User: What is the starting design, and how does it sit on its target?

The target, an SH3b domain-containing protein from Flavonifractor: MENHAAGVVTNCLRAALYQEPRANSKVLTVITALTRVSVNIDESTDAFYKVSTSNGTQGYCMKKFIAVRR

The starting nanobody (VHH): QVQLQESGGGLVQAGGSLRLSCAASGNISSLDNVGWYRQAPGKERELVASIFRDGYIYYADSVKGRFTISRDNAKNTVYLQMNSLKPEDTAVYYCAAPPRYRPGIDVGRGGDYDYWGQGTQVTVSS

Backbone model:
């Protein structure tokens, strides 16, 4: 059962979405400030949220760049 | 308003080089980013490279180390220098920029951008 929350890119001009939850993994795309994302809480790690964009890209983004609404 | 026009495409042998230009009718430095996209027959359009107003650059993995995006604000032009060309680089190349009022941009999916050039054909023969 997946636990999803709404999120938005914040505290930066842009953020990378990574293939794996680590900064040296492949960058799948770049999303800019105020991009809305869906956050999969259960698949997120200590430092990275697992996110999906409205365009269907899924990847990991550093938590410090995502504001999550509960 | 901004109008974009590509030039510099052509036929080139594998291993060769081409330089594409994206000339803008408006102030190109006012755009949040300008991206090069390409579409091969039967394939979806894909991002090649993007350059942001502050100079940040993103490249697709398939072109890293071979392609260089740059901007000349005095000439109102964005360039794509393409080196070590391969037959799989054959496509129509487009430059594009996002709509001015849309918050939040995913550069990898540039299909909702408002400003597109007409495209320039790049053909790489083996």

Expert: It has no reliably predicted position on the target, so no starting contacts can be named. All structures and outcomes here are computed estimates of how the two proteins meet, and none is measured. Numbering runs sequentially along each chain, without an antibody scheme. Each trial is compared with the reference, the best design so far, which begins as the starting nanobody.

User: What does I105Q do in the binder's CDR3?

Expert: It is predicted to be harmful. A branched hydrocarbon side chain becomes a polar amide, but neither version has a dependable pose, so the loss cannot be traced to a contact.

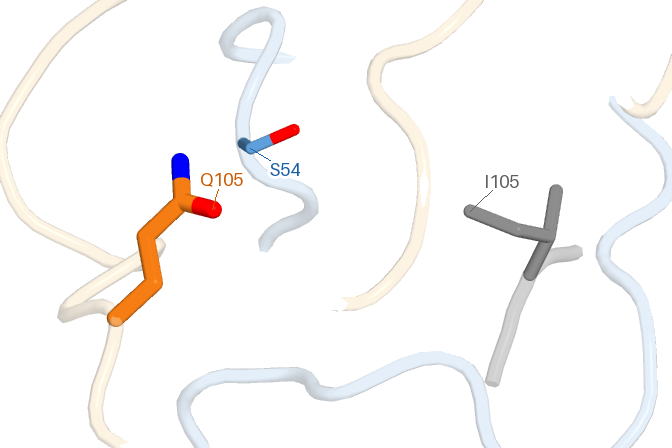
I105Q near target S54, with the old binder laid onto the new pose, the old side chain in gray, the new one in orange and target residues in blue. In every panel, a dashed line is a polar contact in that particular model; a bond that most other predictions lack is treated as absent in the text.

User: And G104A/D106L, in the same loop?

Expert: Predicted binding is reduced. The pair replaces a flexible glycine and trades a negative charge for a hydrophobic side chain. The binder's placement stays uncertain, and the two effects cannot be separated.

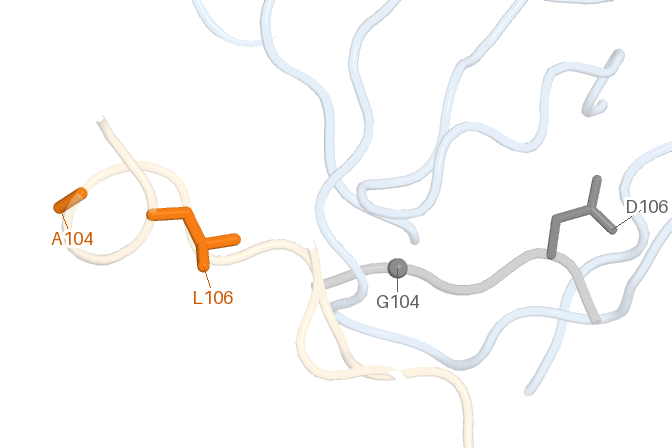
G104A/D106L, with the old binder laid onto the new pose and no target residue close enough to draw.

User: How about Y56R/Y58F in CDR2?

Expert: The modelled interaction gets weaker. One tyrosine becomes a long, positively charged residue, while the other keeps its ring and loses its hydroxyl. No trustworthy interface emerges to show which matters.

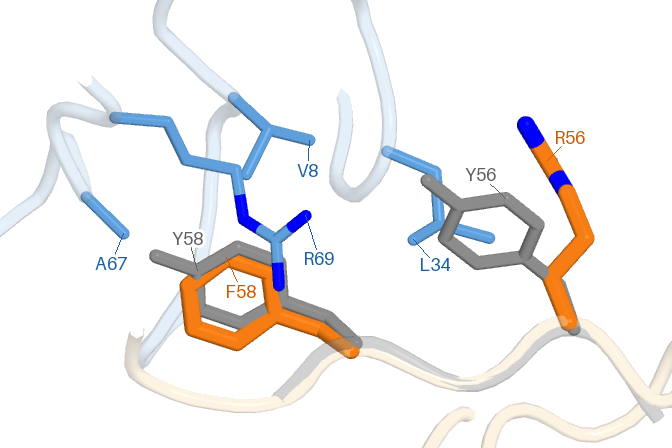
Y56R/Y58F with target V8, L34, A67 and R69, the old binder laid onto the new pose.

User: What happens with G104N alone?

Expert: It is expected to reduce affinity. Asparagine adds a polar side chain and allows fewer backbone shapes than glycine, though there is no settled pose in which to judge either change.

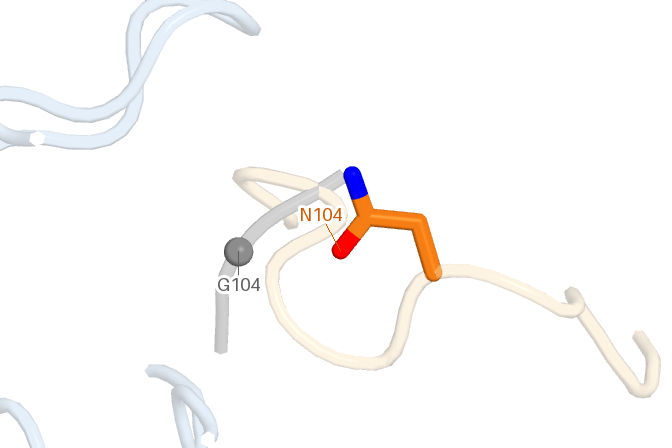
G104N, with the old binder laid onto the new pose and no target residue within drawing range.

User: What about Y56F/I105L, which spans CDR2 and CDR3?

Expert: Predicted binding is essentially unchanged. Both mutations are conservative, keeping an aromatic ring at 56 and a hydrophobic side chain at 105. The pose remains unresolved, and the pair is not carried forward.

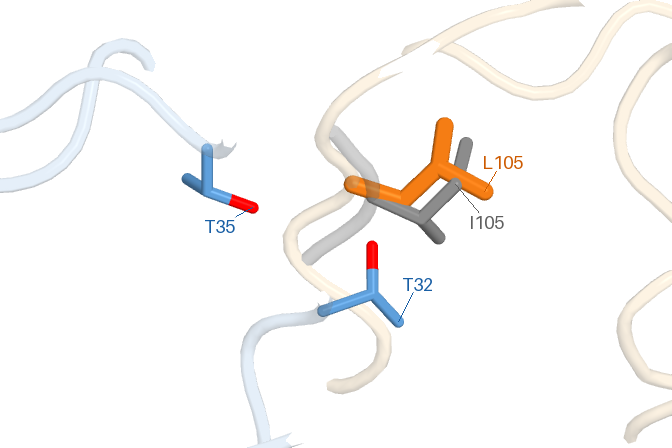
The I105L mutation with target T32 and T35.

User: How does R109Y fare in CDR3?

Expert: The modelled interface deteriorates. A flexible, positively charged side chain gives way to a bulky neutral ring, and the binder still finds no clear site.

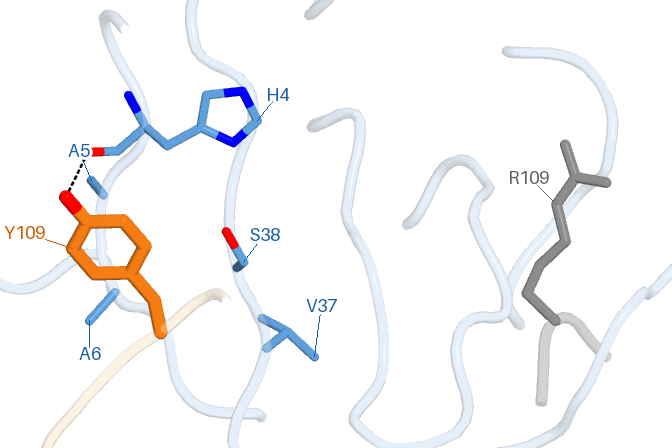
R109Y with target H4, A5, A6, V37 and S38, the old binder laid onto the new pose.

User: And F52L/D106P?

Expert: This pair is predicted to be harmful. CDR2 loses an aromatic ring, and CDR3 exchanges a carboxylate for a backbone-restricting proline. With the docking uncertain before and after, contacts offer no explanation.

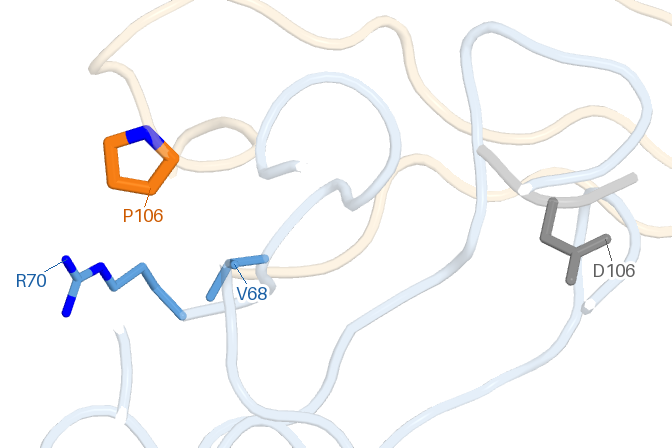
D106P with target V68 and R70, the old binder laid onto the new pose.

User: What comes of I105S/R109H?

Expert: Together they are expected to reduce affinity. Position 105 becomes small and polar, while 109 gets a shorter, mostly neutral ring. This variant cannot be placed reliably either.

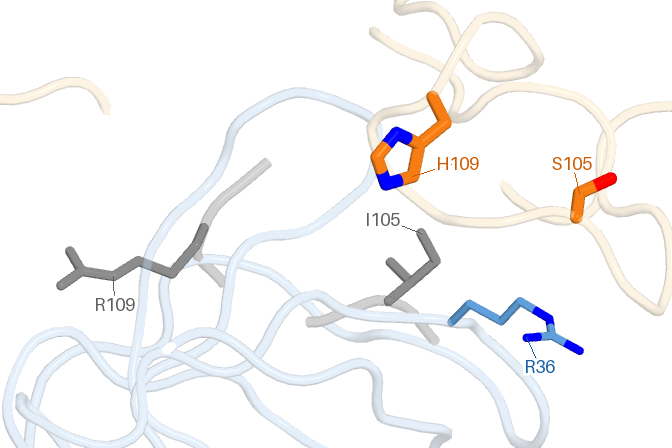
I105S/R109H with target R36, the old binder laid onto the new pose.

User: What if R109Y is combined with a CDR2 change, as Y56E/R109Y?

Expert: Predicted binding is reduced, as with R109Y alone. Adding a negative charge at 56 brings neither a rescue nor a dependable pose.

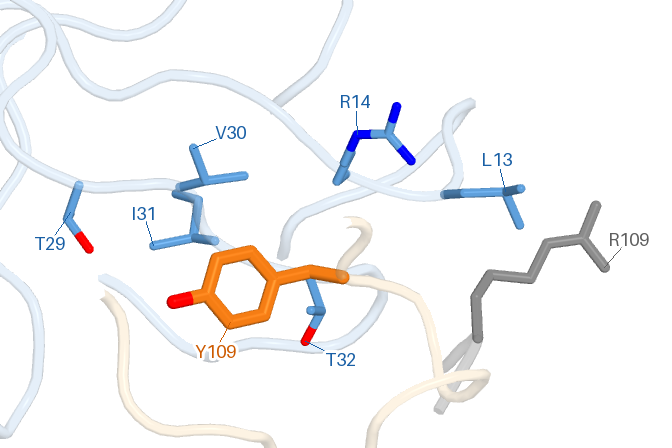
R109Y with target L13, R14, T29, V30, I31 and T32, the old binder laid onto the new pose.

User: What does G104V do?

Expert: The modelled interaction gets weaker, and the pose is still in doubt. Alanine in a pair, and asparagine and valine alone, have now all fared worse here. That may mean CDR3 benefits from glycine's backbone freedom, but no contacts support the inference.

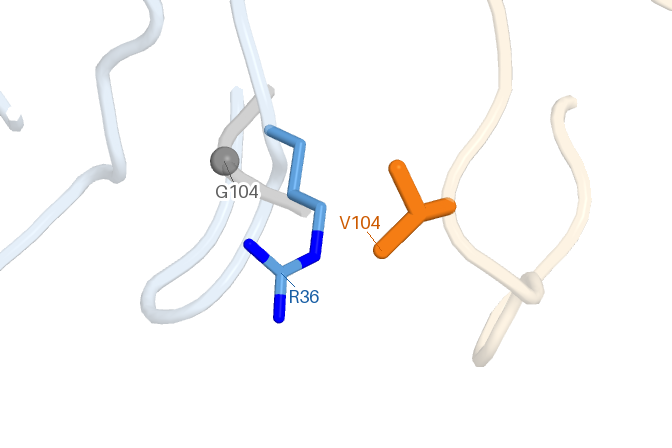
G104V with target R36, the old binder laid onto the new pose.

User: And F52L/R109H?

Expert: The combination is predicted to be harmful, again without a credible interface. Each mutation has appeared in another unfavorable pair, but neither is tested alone. The starting design remains the reference.

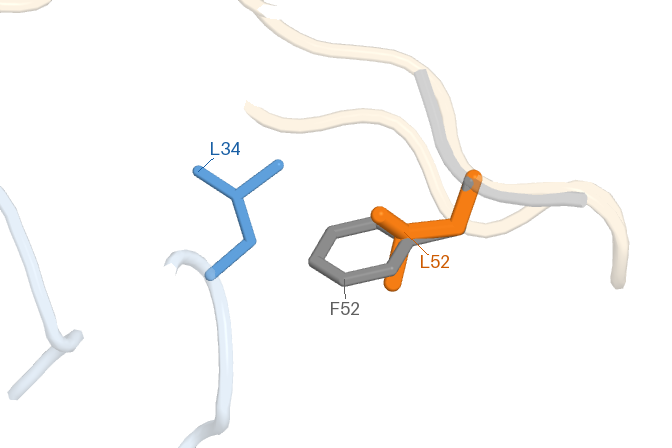
F52L with target L34, the old binder laid onto the new pose.

User: What about Y58F/R109N?

Expert: The modelled interface improves greatly, and the binder now takes a well-defined pose. Its F58 rests against target V27 and V30, while its N109 only grazes target N55.

Phenylalanine suits a valine surface because it offers a nonpolar ring with no hydroxyl needing a hydrogen-bond partner. Asparagine is compact and neutral, which may fit beside the target's polar loop more easily than arginine. Neither mutation can take the credit alone, and Y58F was also part of the unfavorable Y56R/Y58F pair. Both are carried forward in the new reference.

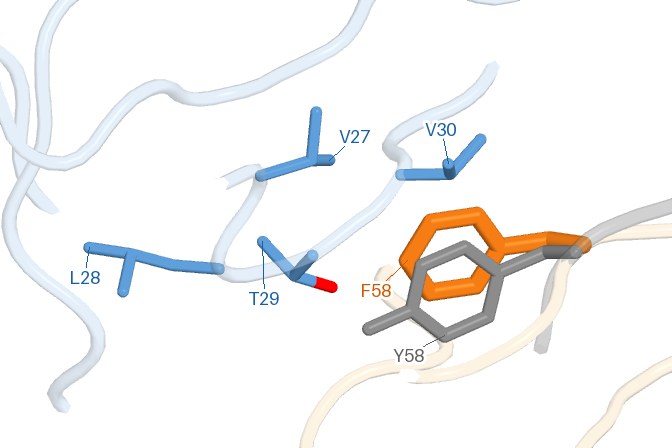
Y58F with target V27, L28, T29 and V30.

User: On that reference, what does G108P do in CDR3?

Expert: It is expected to reduce affinity sharply. The backbone of binder G108 hydrogen-bonds to target T29, and with proline there the defined pose is lost. Proline has no backbone NH to donate and restricts how the chain can turn, so it plausibly disrupts that bond or the loop shape around it.

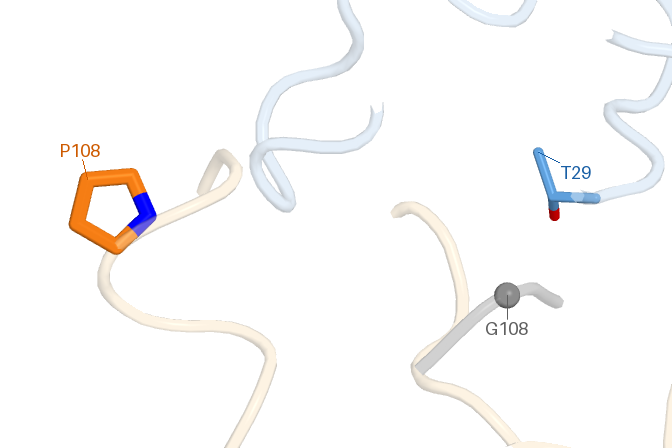
G108P with target T29, the variant laid onto the earlier design's pose.

User: How does D106T fare?

Expert: Predicted binding is greatly reduced. In the reference, binder D106 hydrogen-bonds to target T29 and T53 and lies against I31 and T53. With threonine, the binder can no longer be placed with confidence. A carboxylate is well suited to accepting hydrogen bonds from threonine hydroxyls, and a shorter, branched side chain with a single hydroxyl probably cannot bridge the same partners.

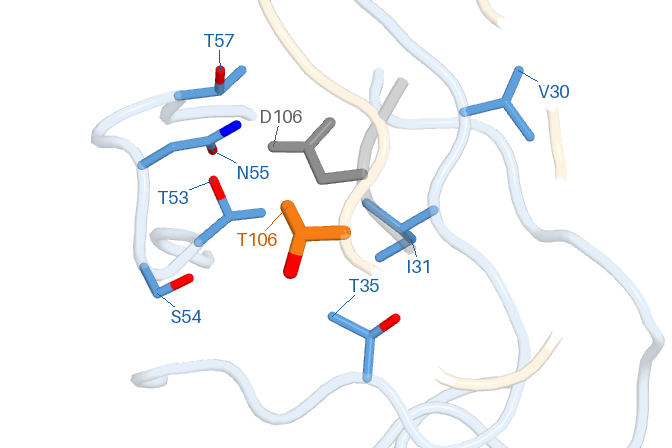
D106T with target V30, I31, T35, T53, S54, N55 and T57.

User: And D54G/D106K?

Expert: The modelled interaction gets much weaker. Binder D54, in CDR2, forms a salt bridge with target R14, which glycine cannot make. At 106, a long, positively charged hydrogen-bond donor replaces the short acceptor that meets target T29 and T53. The pose becomes unreliable, but since D106T had that effect alone, this trial does not establish how much D54 matters.

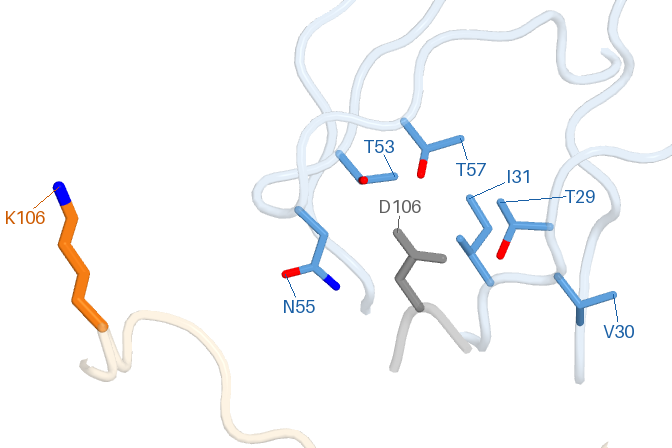
D106K with target T29, V30, I31, T53, N55 and T57, the variant laid onto the earlier design's pose.

User: What does I105S do by itself?

Expert: It is predicted to be harmful, though less so than the changes at 106 and 108. Binder I105 uses its main chain to hydrogen-bond with the backbone of target T32, and also with T32 and T35 more generally, and S105 keeps all of this. The variant even gains a backbone bond between binder G104 and target A33, and closer contact between binder N109 and target N55.

The contacts therefore don't explain the loss. Isoleucine's nonpolar bulk or its preference for an extended backbone may help, which would fit the earlier setback with glutamine and the tolerance of leucine in a pair. The reference keeps I105.

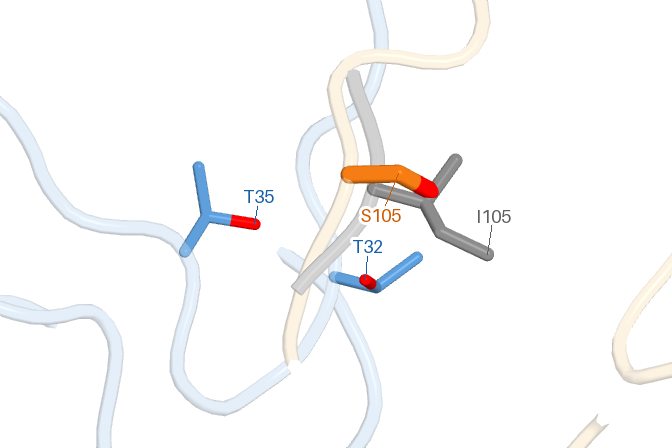
I105S with target T32 and T35.

User: What about D106A?

Expert: The modelled interface deteriorates severely. Alanine cannot make the side-chain hydrogen bonds to target T29 and T53, it offers less surface to I31, and the pose is no longer dependable. Since both a small polar and a small nonpolar replacement fare badly alone, the likely requirement is aspartate's particular reach and hydrogen bonding.

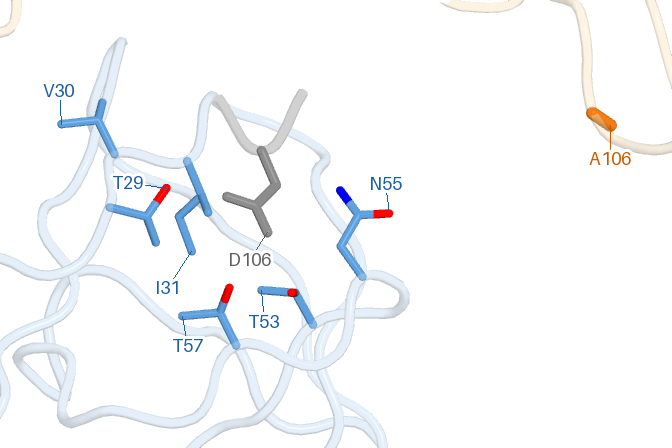
D106A with target T29, V30, I31, T53, N55 and T57, the variant laid onto the earlier design's pose.

User: What happens with I57T in CDR2?

Expert: It is expected to enhance affinity substantially. Neither isoleucine nor threonine at 57 keeps steady contact with the target. The gains appear elsewhere: binder D61, in the framework, forms a salt bridge with target K26, and binder N109 settles against target N55.

Threonine keeps isoleucine's branching next to the backbone while being smaller and more polar, so it may adjust how this stretch of the binder sits. That is only an inference, and the same N109 contact also arose with the unfavorable I105S. I57T joins the reference.

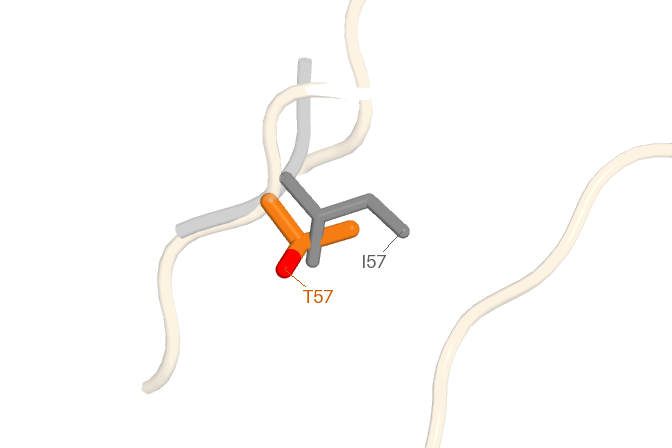
I57T, with no target residue near enough to draw.

User: And G110P in CDR3?

Expert: This mutation is predicted to be helpful, and it is carried forward. Position 110 has no lasting target contact as either glycine or proline, so direct contacts don't account for the gain. Proline may steady the loop just beyond the segment that touches the target. The same substitution was very unfavorable at 108, where the backbone itself bonds to the target.

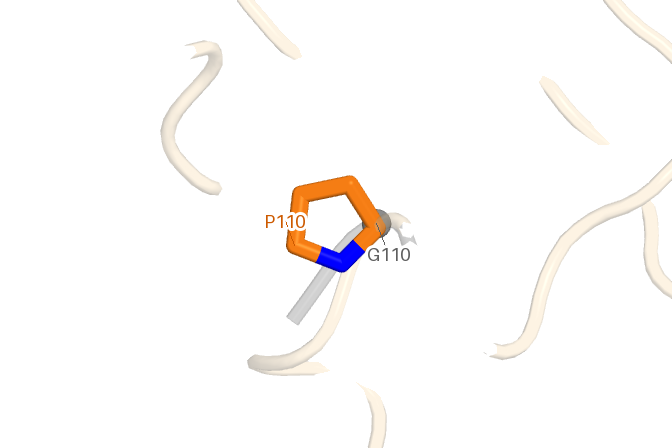
G110P, with no target residue close enough to be shown.

User: Which design is best overall?

Expert: It is the one carrying I57T/Y58F/R109N/G110P. Its predicted binding is greatly improved over the start, and its interface is modelled with confidence.

Its sequence is: QVQLQESGGGLVQAGGSLRLSCAASGNISSLDNVGWYRQAPGKERELVASIFRDGYTFYADSVKGRFTISRDNAKNTVYLQMNSLKPEDTAVYYCAAPPRYRPGIDVGNPGDYDYWGQGTQVTVSS

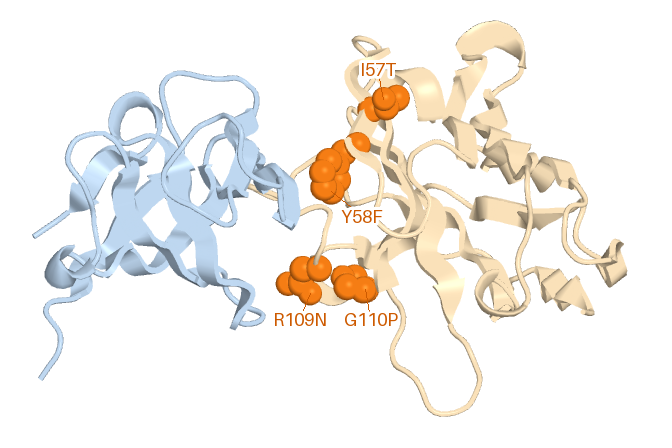
The whole final complex, with the target in pale blue, the binder in pale orange and the side chains that differ from the start as orange spheres.

User: What does this target want from a binder?

Expert: The predictions favor a CDR3 that runs along the target's strand around T29 to T32. Binder I105 and V107 pair backbone to backbone with target T32 and V30 and also nestle against those residues, while the backbone of G108 bonds to T29. The clearest side-chain requirement is aspartate at 106, linking target T29 and T53 beside I31. At the ends of this segment, binder P103 touches target L34, and the small, neutral N109 hydrogen-bonds to target S54 and leans on N55.

CDR2 supplies aromatic cover, with binder F52 against target R14 and T32, Y56 against R14 and V30, and F58 against V27, T29 and V30. Acidic residues face the target's positive charges: D54 forms a salt bridge with R14, and framework D61 touches K26, though no longer as a salt bridge in the final model. These roles rest mainly on the modelled structure, as none of these positions is mutated alone.

Away from direct contact, the predictions favor threonine at 57 and proline at 110. They argue against replacing D106, putting proline at 108 or making 105 polar and, less firmly because those trials lack a reliable pose, against replacing G104 or putting a bulky ring at 109.